# Mutating an antibody Fv against Rpo8

The target was Rpo8, a subunit of the DNA-directed RNA polymerase of the archaeal class Thermoprotei. The binder was an antibody Fv, numbered here sequentially along each chain.

Target sequence: MSIKVGPNNVVYEGVVKNVEKSLIPQVLIVTVESPDIKTTFDIHKMLKNFEVNDRVRITISKVRPNFKEGVDLVMKGYIVSKKVGEGIYKLIISLWGFLLIVESKSDAIYNLFDYMDEIYFKVEVI

Starting Fv: VH: EVQLVESGGVLVKPGGSLKLSCAASGFISSMDLESWVRQTPEKRLEWVATINKKGSPPYYTDDVKGRFTVSRDNARNNLFLQMSHLRSEDTGIYYCSRMVFTEPKRFWGRGTTLTVSS VL: DIQMTQSPTSLSVSVGETVTITCRISENIGFLVAWYQQKEGKSPQLLVYAAFILADGVPSRFSGSGSGTQYSLKINSLQSEDFGNYYCQHMLISSWTFGGGTKVEIK

The predicted pose of the binder on its target:
């Protein structure tokens, strides 16, 4: 599995490792693990298109991606925070107010996106 | 673009039944969520029910569980609210609303008025 | 149940004044907060979502702020088209709760 970085997007693969209940009713906290990348996001259970142990492809893009209607999860959001510490590059993204956190050992994802950039978050089951 | 038009609101006696409809124009994604929201005579907004196109189980506010059923006709892009055992507290303007996650937009219809009175 | 307490219930203001409406939420729900404007005889319209983000076409005189259990909507230099009712909303898909509303009237 490798990260693919373009001028307007990043694409990487991972495995859904955990799906937990949030303190917010009907909201789940999802953890996707990839080599060198940990992706954690809130999602309402009505929108979930995957199960634990599924392999997924994640796209974070400045441009609206193509997606499979009825199959893919796609949400628009904004970069609300960028942090670096202990060799970890962290992006915090708001998806309609749901949190998405991307933690990477590489600065490739971090450097592509700036504070308050509009982005699309896509999750495909592969 | 997206237009939502509700219909079916009338005067109904307590204990009665009624079906509301919402006709939607434009494309509806399976990611979109459609809801019924009502506004009381006191101008309070109250969420009623939420459904999607892909067949996930609908959600209802506690006050209407067992009495109201939300449904869709996917072929015609119609949203319905089947109501039974109506109470005076159900009186209000019923809006259908659509939340589009790929565009941070929320669309509302014009509303249809239900009056539950003796 | 999540309660949303909105204040003030009403305001009588002149054009050009600055207005602040506050919403207190019984639990911390993160930034899942929206604000709606409803003009007389019209349906509600989304004004602010994700606590801070203006919906498309909303004038910059509107702004959202807050954190935790308290959020505010601010209207800088109120215009004649801004009077109406304002509602805060808890934005969970399956558990929407609205504040009681704030009527903003021209003095």

The site on Rpo8 comprised a loop bearing Trp96, Gly97 and the adjoining Phe98, helical Met46 and Leu47, a strand from Leu73 to Lys76, and loops carrying Ile24, Arg64 and Glu69. Every structure and binding change described here was computed rather than measured. Each mutant was built on, and compared with, the best design so far, called the incumbent.

## 1. Heavy-chain S30R with light-chain F31K + A50R

The predicted binding outcome for this mutant, relative to the starting Fv, was a large loss. Heavy-chain Ser30 had hydrogen-bonded to target Glu69 and the Gly70 backbone, while light-chain Phe31 and Ala50 had grazed the target near Gly97. No reliable complex emerged for the mutant. Three long, cationic side chains may have been hard to accommodate, but none could be blamed individually.

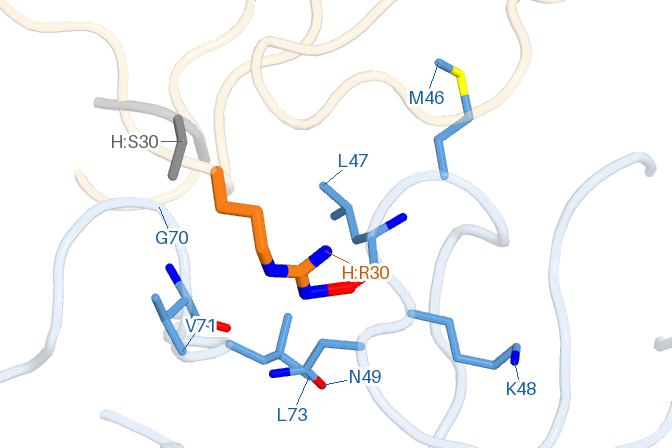
Heavy-chain S30R near target Leu47, Gly70 and Leu73, with the old side chain in gray, the new one in orange and target residues in blue. The close-ups each come from a single predicted structure, whose polar contacts are dashed; the text goes by what most predictions agree on, which may be fewer bonds.

## 2. Heavy-chain S56T with light-chain I29V

Following these mutations, the complex showed improved predicted binding. Heavy-chain Thr56 rested against target Met46 as serine had, and light-chain Val29 brushed target Ile24 as isoleucine had. Threonine's extra methyl could suit a methionine neighbor, but the contacts did not explain the gain, and light-chain Leu32 even lost its packing on Ile24. Both mutations were carried forward.

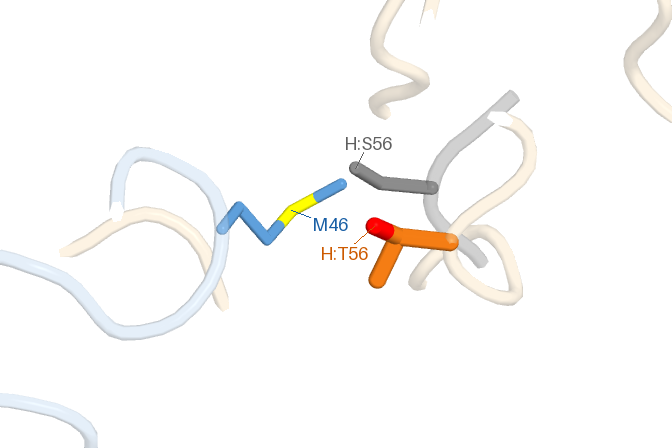
Heavy-chain S56T beside target Met46.

## 3. Heavy-chain F101I with light-chain F31L + L92F

For binding, this combination was predicted to be detrimental. Heavy-chain Phe101 had packed against target Leu47, Met75 and Trp96 and shared a backbone hydrogen bond with Lys76. Isoleucine kept the first two contacts and made a backbone hydrogen bond to Trp96, but lost the tryptophan packing and the Lys76 bond. In the light chain, Phe92 gave up leucine's packing on target Ile24, and Leu31 remained peripheral. Either loss of packing could have mattered.

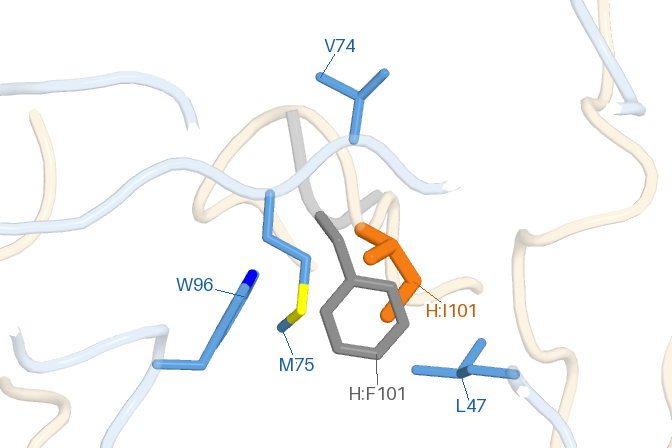
Heavy-chain F101I among target Leu47, Val74, Met75 and Trp96.

## 4. Heavy-chain N52R + K105I

This pair presumably made the binder far inferior to the incumbent in predicted binding. Heavy-chain Asn52 had both packed against target Met46 and hydrogen-bonded to its backbone, whereas Lys105 had only skimmed target Trp96. The mutant could not be placed with confidence. Losing a short, well-placed amide was a plausible cause, though it was not tested alone.

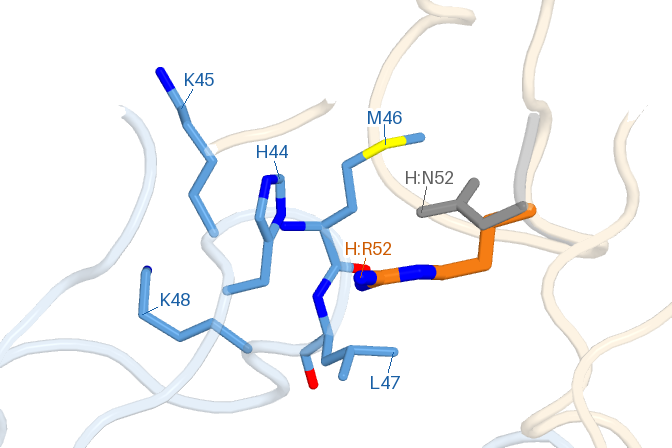
Heavy-chain N52R, laid onto the earlier design's pose, near target His44, Met46 and Leu47.

## 5. Heavy-chain I28R + L33W with light-chain I93A

Judged against the incumbent, these mutations conferred diminished predicted binding. Heavy-chain Arg28 made closer contact with target Glu69, while Trp33 kept leucine's contact with Leu47 but traded Met46 for His44. Light-chain Ala93 was apparently too short to reach target His44 as isoleucine had, and light-chain Ser94 lost target Gln26. The new contacts seemingly did not compensate.

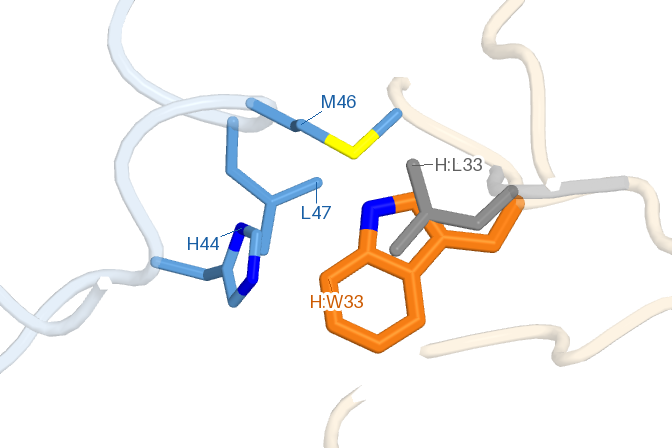
Heavy-chain L33W beside target His44, Met46 and Leu47.

## 6. Heavy-chain I28W

The predicted outcome for I28W was a wash. Isoleucine had grazed target Glu69, and the larger tryptophan merely grazed Arg64 and Phe67 as well, while contacts gained and lost elsewhere may have offset each other. A bigger ring at the rim evidently bought little without close packing, and the incumbent stayed.

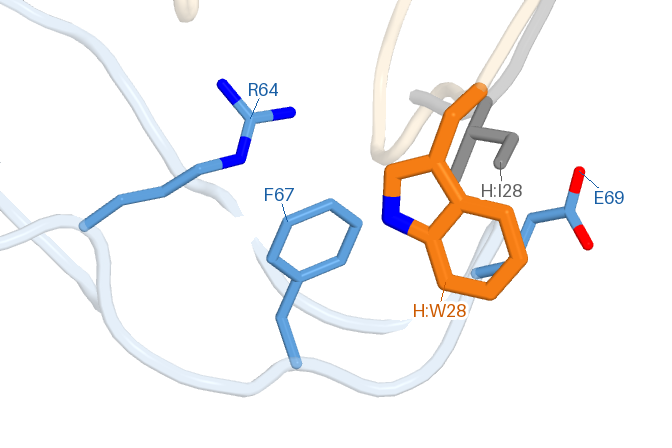
Heavy-chain I28W near target Arg64, Phe67 and Glu69.

## 7. Heavy-chain Y59R + F101L + E103T

With these mutations, predicted binding was severely impaired, and no dependable pose was found. Heavy-chain Tyr59 had hydrogen-bonded to target Gln26 and lain against Lys45 and Met46, Phe101 had filled the space among target Leu47, Met75 and Trp96, and Glu103 had made no persistent contact. Removing two well-packed aromatic rings at once was the likeliest explanation.

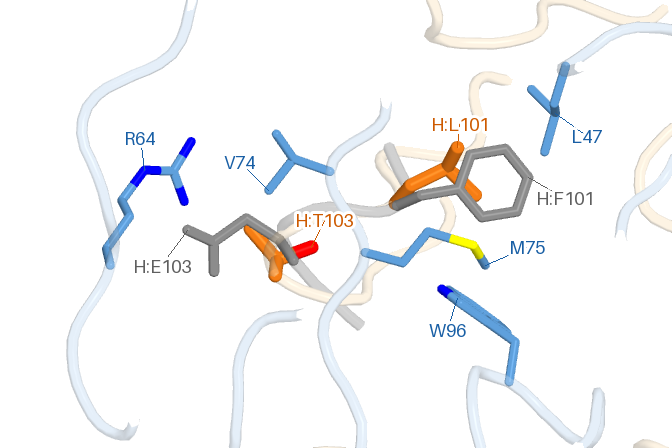
Heavy-chain F101L + E103T near target Leu47, Arg64, Met75 and Trp96.

## 8. Heavy-chain T50A with light-chain F31M + L32Y

This set was predicted to be strongly detrimental to binding. Light-chain Leu32 had packed on target Gly97 and Phe98, but tyrosine kept only Gly97, and Met31 lost phenylalanine's faint contacts. Heavy-chain Ala50 settled against target Met46, while heavy-chain Tyr59 let go of it. Tyrosine may have been too bulky beside Phe98, although these modest shifts did not fully explain so large a drop.

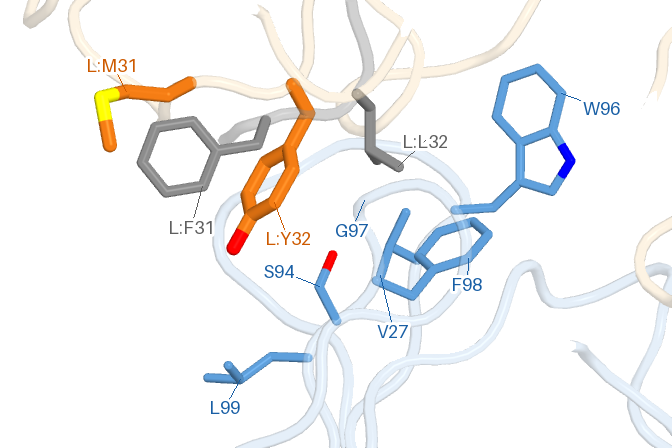
Light-chain L32Y + F31M near target Trp96, Gly97, Phe98 and Leu99.

## 9. Heavy-chain M99I

In predicted binding, M99I made the binder superior to the incumbent, and it was retained. Both side chains packed on target Trp96. Elsewhere, heavy-chain Met31 gained contact with target Asn49, and light-chain Tyr49 lost packing on target Tyr78. This single mutation earned the credit, though the contacts gave no clear mechanism. Isoleucine, branched and less flexible than methionine, may pay a smaller entropic price for lying against the indole ring.

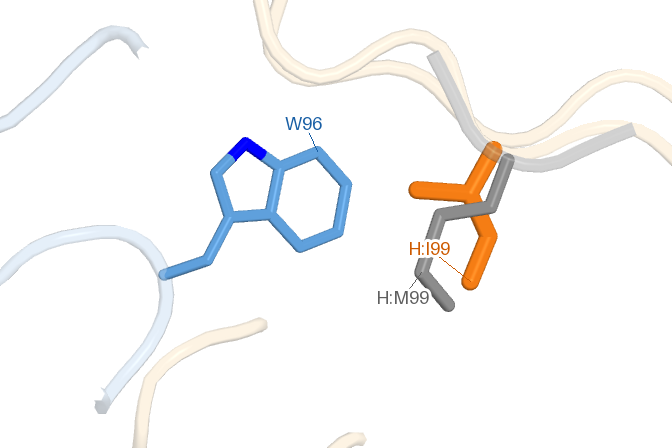
Heavy-chain M99I beside target Trp96.

## 10. Heavy-chain S30L + I51Y + F101I

Against the incumbent, this trio conferred greatly diminished predicted binding. Heavy-chain Ser30 had been hydrogen-bonding to the backbone of target Gly70, Asp72 and Val74, whereas leucine, lacking a hydroxyl, only packed on Gly70. Ile101 again forfeited the Trp96 packing and the Lys76 bond, and neighboring Thr102 lost its hydrogen bonds to target Arg64. Heavy-chain position 51 stayed marginal. The damage probably came from positions 30 and 101, in unknown shares.

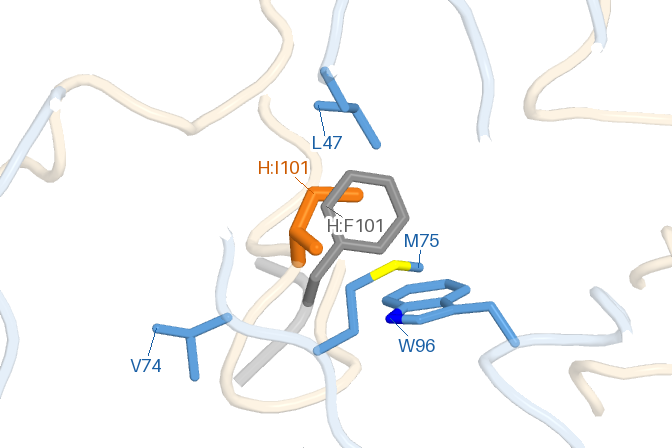
Heavy-chain F101I among target Leu47, Val74, Met75 and Trp96.

## 11. Heavy-chain M31N + T102I + P104G

The predicted outcome for this mutant was a gain, and it became the incumbent. Heavy-chain Ile102 gave up threonine's hydrogen bonds to target Arg64 but packed against Arg64, Phe67, Val74 and Tyr120, a largely nonpolar pocket suited to an aliphatic side chain. Asn31 exchanged methionine's contacts with target Leu47 and Asn49 for packing on Leu73 and a hydrogen bond to the Asp72 backbone. Gly104 relinquished proline's packing on target Lys76. Filling the pocket and pairing with exposed backbone were both plausible contributors.

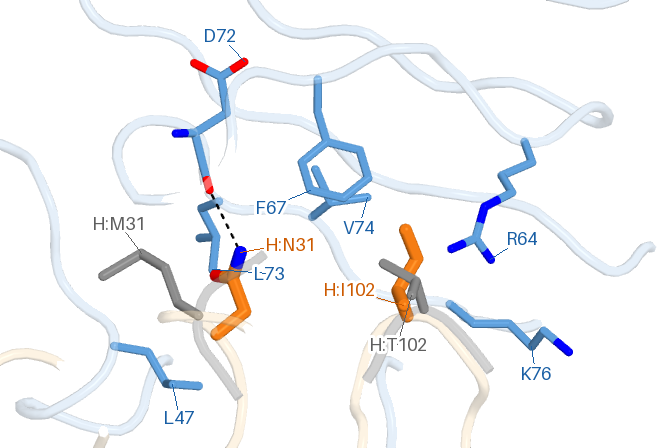
Heavy-chain T102I + M31N near target Arg64, Phe67, Asp72, Leu73 and Val74.

## 12. Heavy-chain R106E with light-chain F31L + L92P

Following these mutations, predicted binding improved, and all three were kept. Light-chain Leu31 packed on target Val80, Gly97 and Leu99, where phenylalanine had hardly reached. Pro92 retained leucine's contacts with target Val27 and Phe98 and added Ile24, which light-chain His90 now also met. Heavy-chain position 106 lay against target Trp96 with either charge. Closer nonpolar packing probably helped, but F31L had stayed peripheral in mutant 3, so its fit seemed to depend on context.

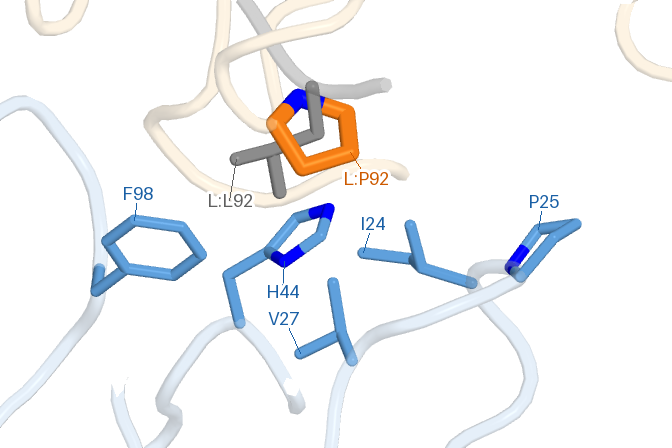
Light-chain L92P among target Ile24, Val27 and Phe98.

## 13. Heavy-chain P58A with light-chain L32I + P92H

For binding, these mutations were predicted to be detrimental. Light-chain His92 only brushed target Ile24 and Pro25, abandoning proline's packing on Ile24, Val27 and Phe98, while Ile32 preserved leucine's contacts. Heavy-chain Ala58 lost a faint contact with target Met46, and nearby Lys54 and Thr56 lost their interactions with it too. Like phenylalanine earlier, histidine suggested that an aromatic ring fitted poorly at light-chain position 92.

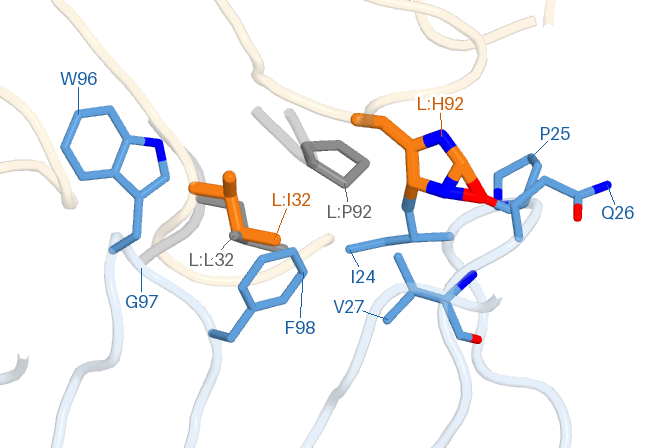
Light-chain L32I + P92H near target Ile24, Pro25, Val27, Gly97 and Phe98.

## 14. Heavy-chain P57W + P58Y with light-chain A50S

In predicted binding, this mutant was inferior to the incumbent. Heavy-chain Trp57 gained packing on target Lys45 and Met46, and light-chain Ser50 formed hydrogen bonds to target Ser94 and the Gly97 backbone. However, heavy-chain Tyr58 made no lasting contact, and Asn52 and Lys54 both lost their bonds to the target Met46 backbone. Replacing two prolines may have loosened the loop that positioned those donors.

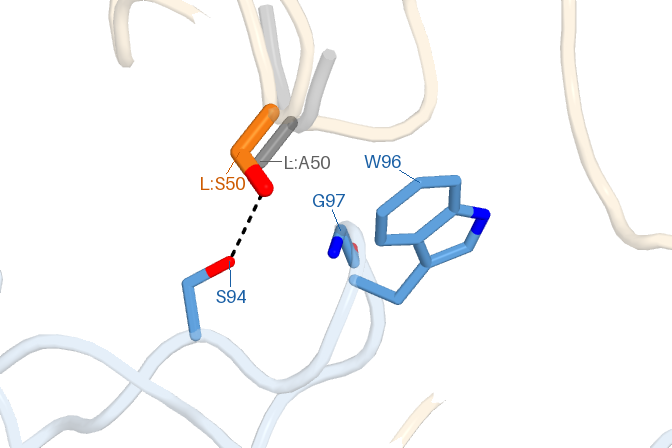
Light-chain A50S beside target Ser94, Trp96 and Gly97.

## What the predictions favored

The best design was mutant 12, which had a confidently modelled interface and was predicted to bind far better than the starting Fv. It carried heavy-chain M31N + S56T + M99I + T102I + P104G + R106E and light-chain I29V + F31L + L92P.

Final Fv: VH: EVQLVESGGVLVKPGGSLKLSCAASGFISSNDLESWVRQTPEKRLEWVATINKKGTPPYYTDDVKGRFTVSRDNARNNLFLQMSHLRSEDTGIYYCSRIVFIEGKEFWGRGTTLTVSS VL: DIQMTQSPTSLSVSVGETVTITCRISENVGLLVAWYQQKEGKSPQLLVYAAFILADGVPSRFSGSGSGTQYSLKINSLQSEDFGNYYCQHMPISSWTFGGGTKVEIK

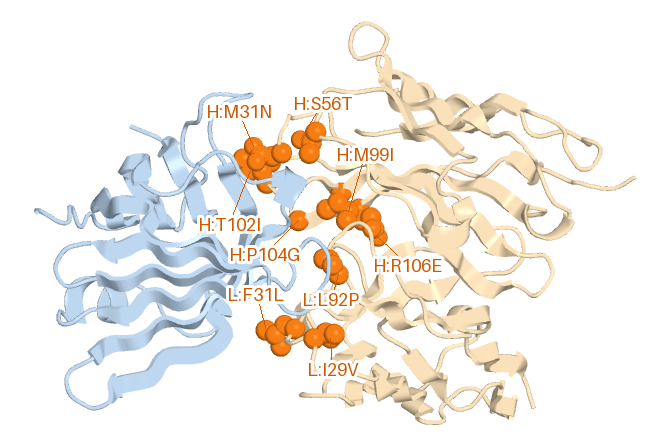
The final complex, with the target in pale blue, the binder in pale orange and side chains that differ from the start as orange spheres.

The predictions favored nonpolar packing around target Trp96, with heavy-chain isoleucine at 99 and phenylalanine at 101, the latter also reaching target Leu47 and Met75. Heavy-chain Ile102 suited the target pocket of Phe67, Val74 and Tyr120. In the light chain, aliphatic Leu31, Leu32 and Pro92 covered the target surface from Val80 and Leu99 across to Phe98, Val27 and Ile24.

At the polar edges, the favored heavy-chain residues were short hydrogen-bonders: Ser30 for target Glu69, Asn31 for the Asp72 backbone and Asn52 for the Met46 backbone. Heavy-chain Lys53 and Glu103 added salt bridges to target Glu69 and Arg64, respectively.

The predictions argued against replacing heavy-chain Phe101 with aliphatics, enlarging heavy-chain Ser30 or Asn52, removing heavy-chain Pro58, and putting aromatics at light-chain 32 or 92. These cautions came from combined mutations and so remained inferences, as did every individual benefit except that of heavy-chain M99I.